A nanobody against a GyrI-like domain, edit by edit

Let us begin with a phenylalanine. It sits on a helix of our target, a GyrI-like domain-containing protein from Pseudoclavibacter, where two loops of a nanobody close in on it. Every structure and outcome we will discuss comes from computer prediction, with nothing measured at the bench.

Here is the target: MPETLPLPESPRQGVERFELAAVPLAVARYDNVSMGDLRTLFDTTFQAMGAAIGADKVHPAGPALAVYHGDPSQTFDVEIGFPVSESVREKIIVGDIAIQNSWLPAGPAAGATHLGSFDGLGESWGRLMQDVQDSGDAPGSMVEIYVTEPNPDMNPDDLRTDLIVSLAPRE

And here is the starting nanobody: EVQLVESGGGLVQAGGSLGLSCSASGLSLILSTTGWYRQAPGKQREFVARISSSGSTKYADTVKGRFTISRDNAKNTVYLQMNSLKPEDTAVYYCSSAGARFSDYWGQGTLVTVSS

Computed backbone of the complex, before any changes:
Amino acid sequence: MPETLPLPESPRQGVERFELAAVPLAVARYDNVSMGDLRTLFDTTFQAMGAAIGADKVHPAGPALAVYHGDPSQTFDVEIGFPVSESVREKIIVGDIAIQNSWLPAGPAAGATHLGSFDGLGESWGRLMQDVQDSGDAPGSMVEIYVTEPNPDMNPDDLRTDLIVSLAPRE
Amino acid sequence: EVQLVESGGGLVQAGGSLGLSCSASGLSLILSTTGWYRQAPGKQREFVARISSSGSTKYADTVKGRFTISRDNAKNTVYLQMNSLKPEDTAVYYCSSAGARFSDYWGQGTLVTVSS
Repeated sequence: MPETLPLPESPRQGVERFELAAVPLAVARYDNVSMGDLRTLFDTTFQAMGAAIGADKVHPAGPALAVYHGDPSQTFDVEIGFPVSESVREKIIVGDIAIQNSWLPAGPAAGATHLGSFDGLGESWGRLMQDVQDSGDAPGSMVEIYVTEPNPDMNPDDLRTDLIVSLAPRE
Repeated sequence: EVQLVESGGGLVQAGGSLGLSCSASGLSLILSTTGWYRQAPGKQREFVARISSSGSTKYADTVKGRFTISRDNAKNTVYLQMNSLKPEDTAVYYCSSAGARFSDYWGQGTLVTVSS
């Protein structure tokens, strides 16, 4: 049975701890980028991903997501894509974009739900990372899961984005 | 660069039909919700129809049964078929698509005039 994203039916209340499974992903990966690059990277990746999905080469099994590695206030690495029902065996090239296999980081994690516009994500990440710091855990990769599909007409308060940070063992 | 380009507007007699197209570059319409909106002179822009990434559709009550939204994934294009047109349908019609993470994109609009 393929592993799936750890998405509770209802939004998480505060910060919750749980165990992540290694969920297969199809992603484009970008190294040494900054926050100012992200809009273009998301647009470009989703154009390539849309072509690959339309050609039946990628089979999404859940909402779009991004995985961040490193400090977002500096340069960092990012993977943008989808969980998949079938792992990508060989890279799929669409224009200049390589879509490849990856994995959600397995192991202990902390998570919270952001309800509202994407402008508020920084505050929600701040609260999550503060909780992790206060508990003495070591944060790893940061995952944004875009649970709600946006449309131009919706109330921004109806957007749900789930935030997850992988944790290193304390010992 | 992201662009949405509407086409197909024009003058049509009441009771007639007209098809609109929205073509996208730099943005995938199959991974987003794309919709049609319209603005008559002196009025606020209003929702007409939308189609989600899964293909689910929604229509404004004023157009149900007369308008059909559809998408051609291979062409990255969304269509609005408008039948049984009324003078009240006269407006500039806009295509809009929500980007994955950052912002909405809007086309320039195409004018539809329905004469009595």

Numbering runs sequentially along each chain and follows no antibody scheme. Our phenylalanine is the target's Phe46, on a helical stretch from about Leu38 to Ile53 that faces CDR1 and CDR3. The target's loop from Glu149 to Asp153 meets all three CDRs and some framework. Every edit is to the nanobody, and each mutant is built from and compared with the best design so far, the incumbent.

We start with p.Phe102Leu in CDR3, where the ring rests against the target's Leu38, Arg39 and Phe42. The modelled interface deteriorates. No reliable pose emerges, so we cannot say what leucine touches or why it fares worse.

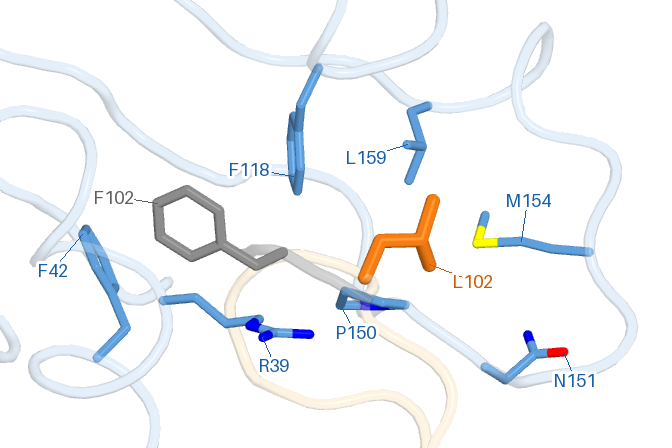
The p.Phe102Leu site near the target's Arg39, Phe42 and Phe118, with the old side chain gray, the new one orange and target residues blue. These views use one predicted model apiece and draw its polar contacts as dashes; the discussion ignores those that don't recur across predictions.

Also in CDR3, p.Asp104Gly removes an aspartate lying against the target's Pro152. The modelled interface improves, and this mutant becomes the incumbent. Glycine only grazes the target's Arg39, but its neighbours engage: Ser103 makes a backbone hydrogen bond to that arginine, and Tyr105 settles against it and the target's Asp43. Glycine's flexibility may let the loop lean toward the helix.

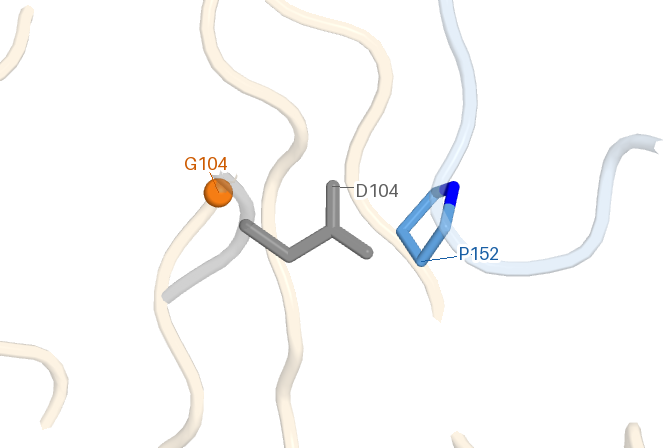
The p.Asp104Gly site beside the target's Pro152.

In CDR2, p.Ser52Val replaces a serine that just brushes the target's Glu149. Here the modelled interface deteriorates. Valine makes the same faint contact, which explains little, though a branched, nonpolar group may sit poorly near a carboxylate.

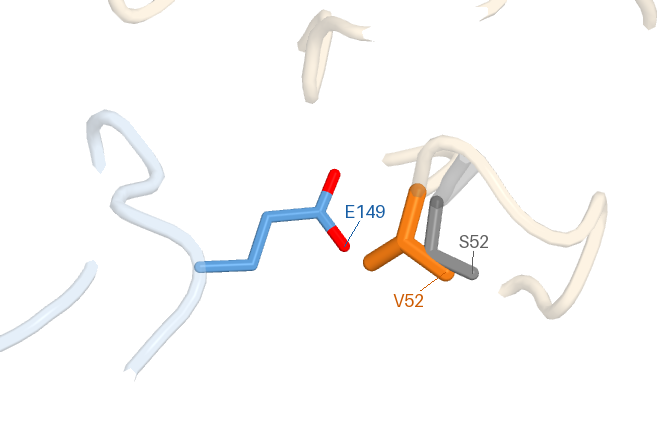
The p.Ser52Val site beside the target's Glu149.

Now p.Thr33Met, in CDR1. The threonine hydrogen-bonds to the target's Glu149 through both backbone and side chain, bonds to the backbone of Pro150, and lies against Asn151. The modelled interface deteriorates sharply. Methionine keeps the backbone bond and touches Glu149 and Asn151, but the other hydrogen bonds go, and the nanobody's Ser96 and Ala98 leave the target's Pro152. The small hydroxyl-bearing residue probably holds this loop in place.

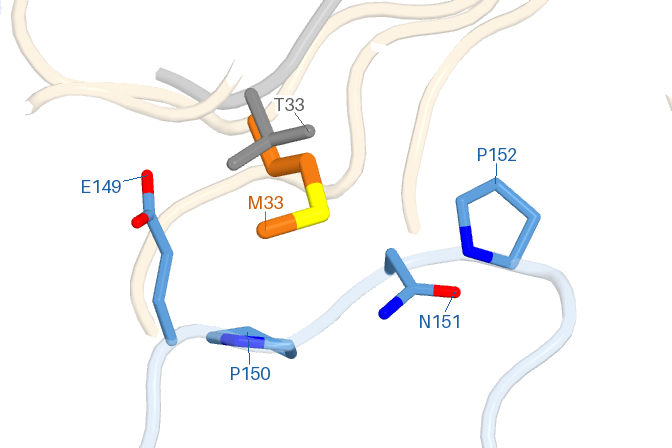
The p.Thr33Met site with the target's Glu149, Pro150, Asn151 and Pro152.

With p.Thr33Ile, the same hydrogen-bonding threonine gives way to another beta-branched residue. We see a large deterioration of the modelled interface, and no dependable pose. As isoleucine has no hydroxyl, branching alone appears insufficient.

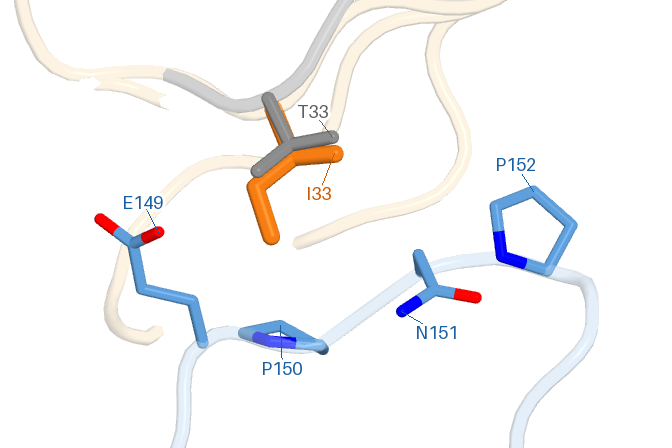
The p.Thr33Ile site with the target's loop from Glu149 to Pro152.

The edit p.Gly104Tyr puts a ring where the incumbent's glycine barely reaches the target's Arg39. The modelled interface deteriorates. Tyrosine lies along the target's Pro150, Asn151 and Pro152 and bonds to the Asn151 backbone, while the nanobody's Ala98 loses the latter two residues. The ring seems to displace existing contacts, and glycine outperforms both side chains seen here.

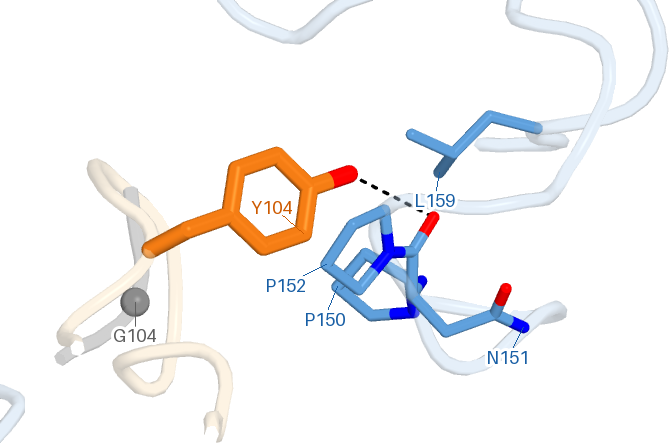
The p.Gly104Tyr site with the target's Pro150, Asn151, Pro152 and Leu159.

What about p.Thr33Tyr, at the threonine bonded to the target's Glu149 and Pro150? The modelled interface deteriorates badly, leaving no trustworthy pose. Tyrosine does carry a hydroxyl, but presumably too far from the backbone to stand in for threonine's.

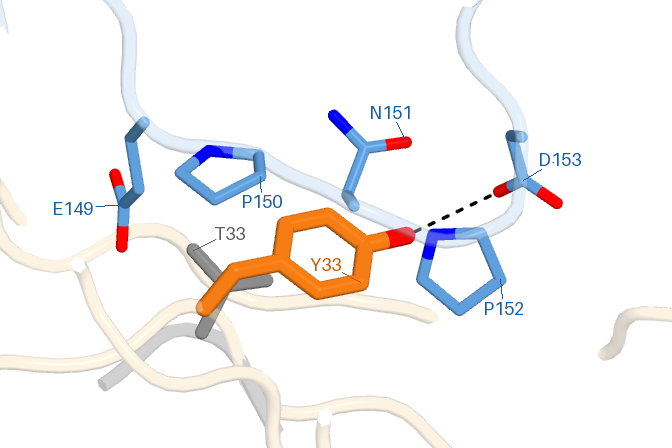
The p.Thr33Tyr site with the target's loop from Glu149 to Asp153.

Back in CDR3, p.Gly99Leu adds a side chain where glycine scarcely touches the target's Pro150. The result is a steep deterioration of the modelled interface. Leucine reaches the target's Phe46, but the nanobody's Ser103 and Tyr105 let go of Arg39, and its Ala98 leaves Pro152. The new hydrophobic contact apparently fails to pay for disturbing CDR3.

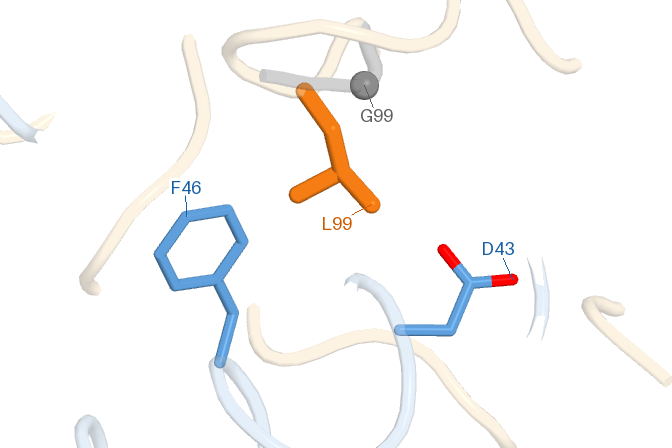
The p.Gly99Leu site with the target's Asp43 and Phe46.

Next is p.Leu31Trp in CDR1, where leucine nestles among the target's Phe46, Met49, Gly50, Ile53 and Phe82. The modelled interface deteriorates severely. There is no credible pose to inspect, but this hydrophobic hollow may be a poor fit for a broad, rigid ring.

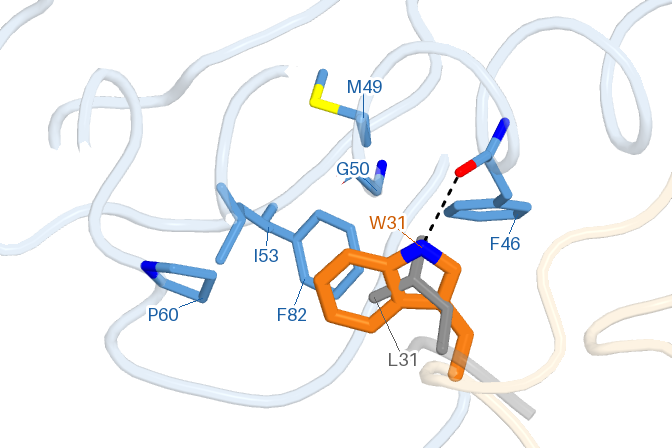
The p.Leu31Trp site with the target's Phe46, Met49, Gly50, Ile53 and Phe82.

Nearby, p.Ser28Gln lengthens a serine that rests on the target's Gln47. The modelled interface deteriorates greatly. Glutamine touches Gln47 and Gly50, yet the nanobody's Val2 and Tyr105 lose their packing against the target's Asp43, and Tyr105 also leaves Arg39. Perhaps the longer side chain levers the nanobody off that end of the helix.

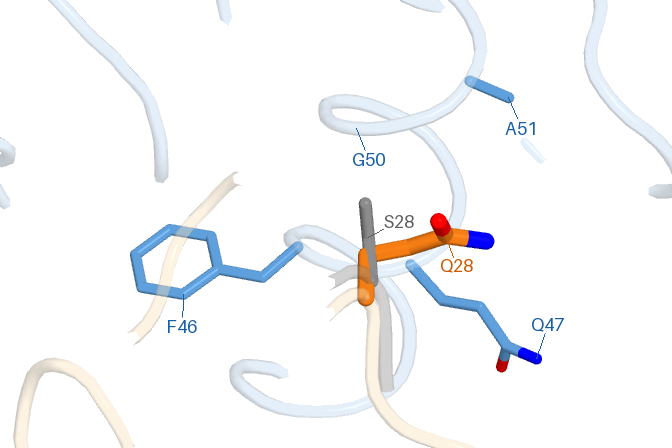
The p.Ser28Gln site with the target's Phe46, Gln47, Gly50 and Ala51.

With p.Gly99Arg we return to the glycine that skims the target's Pro150. The modelled interface improves greatly, and we have a new incumbent. Arginine lies against the target's Phe46 and forms a salt bridge with Asp43, despite the like charge of Arg39 close by. The nanobody's Ala100 also gains the target's Tyr146. Since leucine reached Phe46 too, the charged tip is the likely difference.

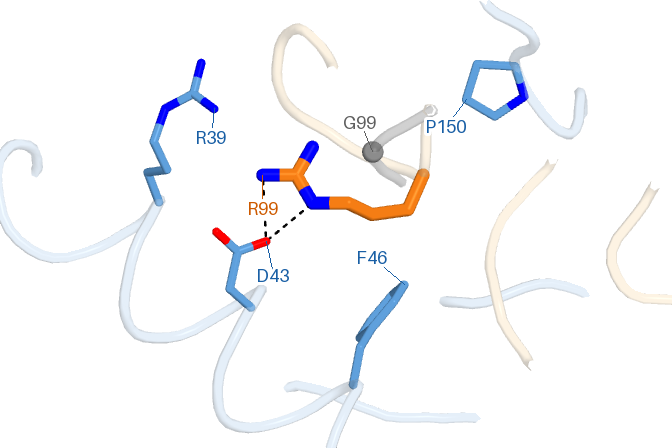
The p.Gly99Arg site with the target's Arg39, Asp43, Phe46 and Pro150.

On this background comes p.Leu31Trp again, with the leucine still seated between the target's helix and Phe82. Once more the modelled interface deteriorates severely, without a reliable pose. The new salt bridge does not seem to compensate for a ring here.

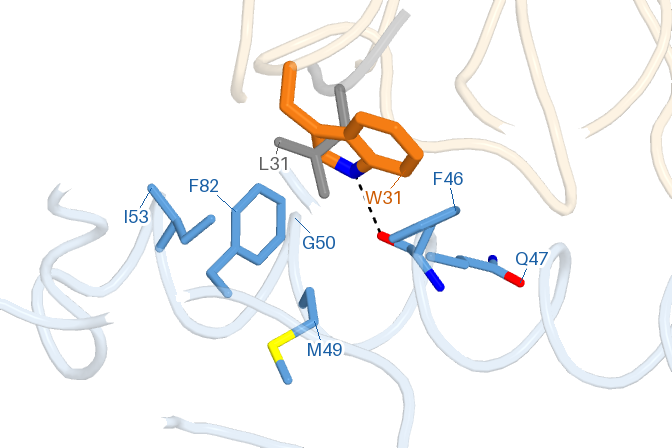
The p.Leu31Trp site on the Arg99 background, with the target's Phe46, Gln47, Met49, Gly50, Ile53 and Phe82.

The edit p.Leu31His offers a smaller, polar ring in place of that leucine and its hydrophobic contacts. The modelled interface deteriorates by a wide margin. Histidine keeps the target's Ile53 and Phe82 but loses Phe46, Met49 and Gly50. Taken with tryptophan, this suggests the hollow suits leucine's aliphatic shape.

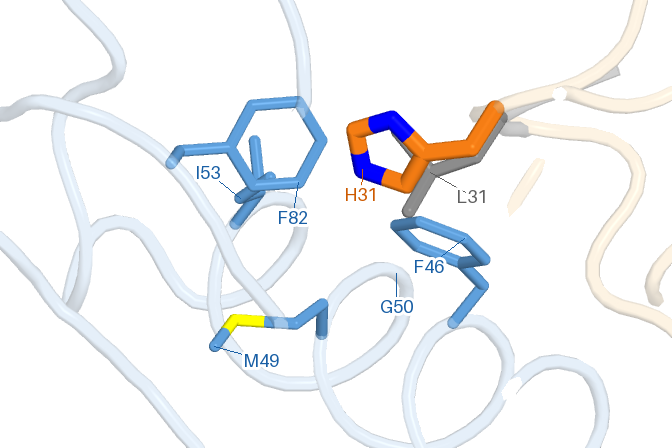
The p.Leu31His site with the target's Phe46, Met49, Gly50, Ile53 and Phe82.

One position earlier, p.Ile30Arg replaces an isoleucine in glancing contact with the target's Gly50. The modelled interface improves, and this mutant takes over as incumbent. Arginine lies across the target's Gly50 and Ile53 and hydrogen-bonds to the Gly50 backbone, while the backbones of the nanobody's Gly26 and Leu27 gain bonds to the target's Gln47. A glycine leaves the helix backbone accessible, which probably suits a long hydrogen-bond donor.

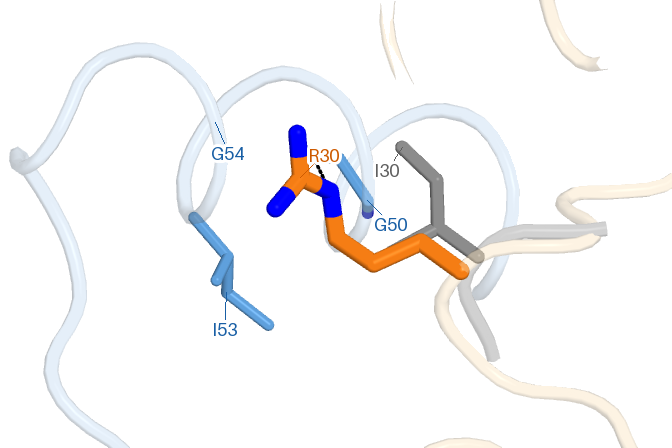
The p.Ile30Arg site with the target's Gly50, Ile53 and Gly54.

Then p.Arg99Gly restores the original glycine, removing the arginine that meets the target's Asp43 and Phe46. The modelled interface deteriorates heavily. Glycine hardly touches the target's Pro150, and CDR1's backbone bonds to Gln47 vanish as well. Arg99 therefore appears to steady contacts beyond its own, even with Arg30 present.

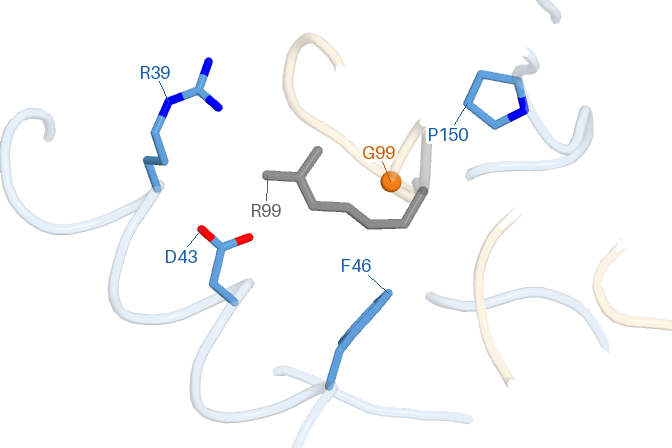
The p.Arg99Gly site with the target's Arg39, Asp43, Phe46 and Pro150.

In CDR3, p.Arg101Asn shortens an arginine that runs past the target's Phe42, Phe118, Leu121 and Tyr146 to a salt bridge with Glu144, on a strand. The modelled interface deteriorates. Asparagine keeps Phe42 and hydrogen-bonds to Tyr146, but misses the rest, and the nanobody's Phe102 slips off the target's Leu38 and Phe42. This pocket probably needs both length and positive charge.

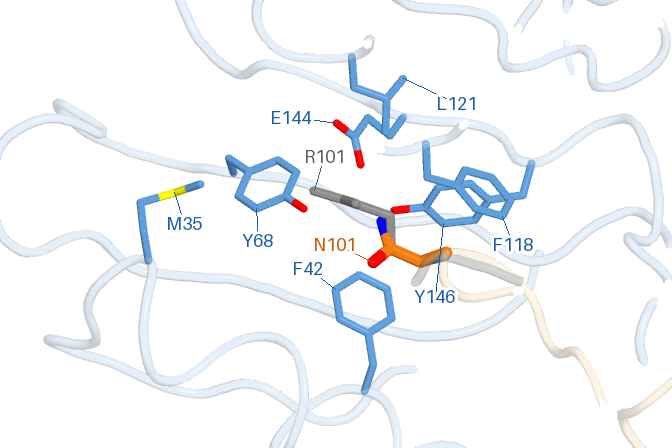
The p.Arg101Asn site with the target's Phe42, Phe118, Leu121, Glu144 and Tyr146.

Next door, p.Phe102Asn takes away the ring lying on the target's Leu38, Arg39 and Phe42. The modelled interface is essentially unchanged, and the incumbent stays. Asparagine barely meets the target, and the nanobody's Ser103 loses its bonds to Arg39. However, Arg99 gains the target's Phe42 and Arg101 bonds to Tyr146, which may compensate. The contacts do not explain why asparagine is tolerated when leucine, on an earlier background, was not.

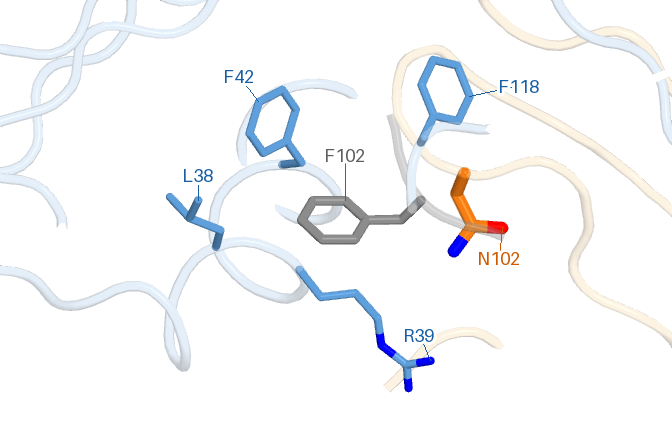
The p.Phe102Asn site with the target's Leu38, Arg39, Phe42 and Phe118.

Consider p.Ala98Gln, at a CDR3 alanine tucked against the target's Pro150, Asn151 and Pro152. The modelled interface holds roughly steady, so the incumbent remains. Glutamine keeps only Pro150, and the nanobody loses its backbone bonds to the target's Gln47 and the bond from Thr33 to Pro150. New packing of its Trp106 on Pro152 and its Arg99 on Phe42 may offset this.

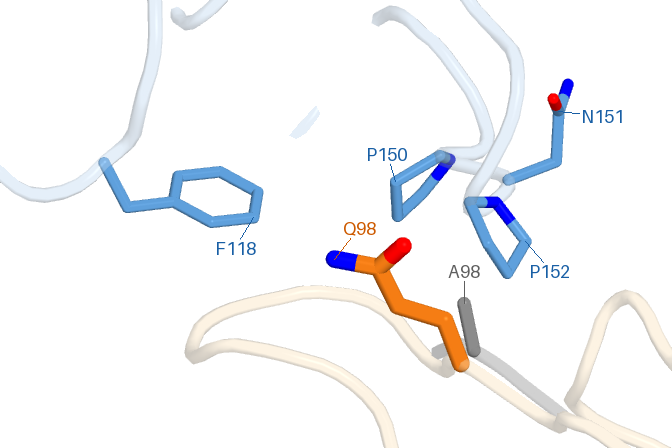
The p.Ala98Gln site with the target's Phe118, Pro150, Asn151 and Pro152.

The best design overall is thus p.Ile30Arg/p.Gly99Arg/p.Asp104Gly. Its modelled interface is confidently predicted and greatly improved over the start.

Its sequence is: EVQLVESGGGLVQAGGSLGLSCSASGLSLRLSTTGWYRQAPGKQREFVARISSSGSTKYADTVKGRFTISRDNAKNTVYLQMNSLKPEDTAVYYCSSARARFSGYWGQGTLVTVSS

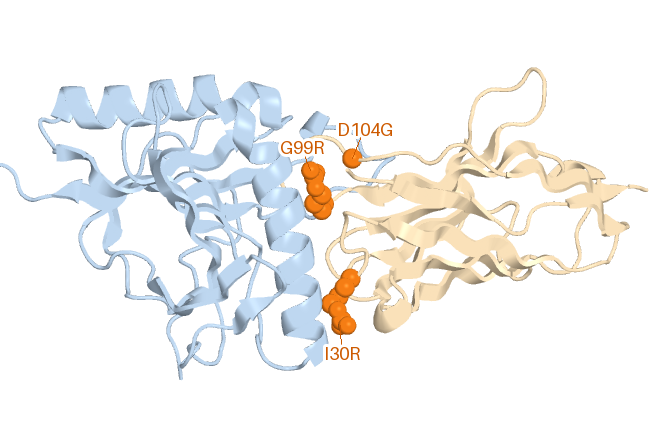
The whole final complex, with the target pale blue, the nanobody pale orange and side chains that differ from the start as orange spheres.

So what does this target want? Along its helix, the predictions favor a nanobody with leucine at 31 in the hollow beside Phe46, arginine at 99 pairing with Asp43, and arginine at 30 reaching the Gly50 backbone. They favor a long, positive side chain at 101 to reach the target's Glu144, and glycine at 104, apparently to let CDR3 settle. At the target's loop, they favor threonine at 33, bonded to Glu149 and Pro150. The nanobody's Ser53 and Arg50 also engage that loop, at Glu149 and Asp153, but remain untested.

Positions 98 and 102 show some tolerance, for glutamine and asparagine respectively. The predictions argue against leucine at 102, tyrosine at 104, valine at 52 and asparagine at 101. Most strongly, they argue against rings at 31, larger residues at 33, glutamine at 28, and leucine or glycine at 99.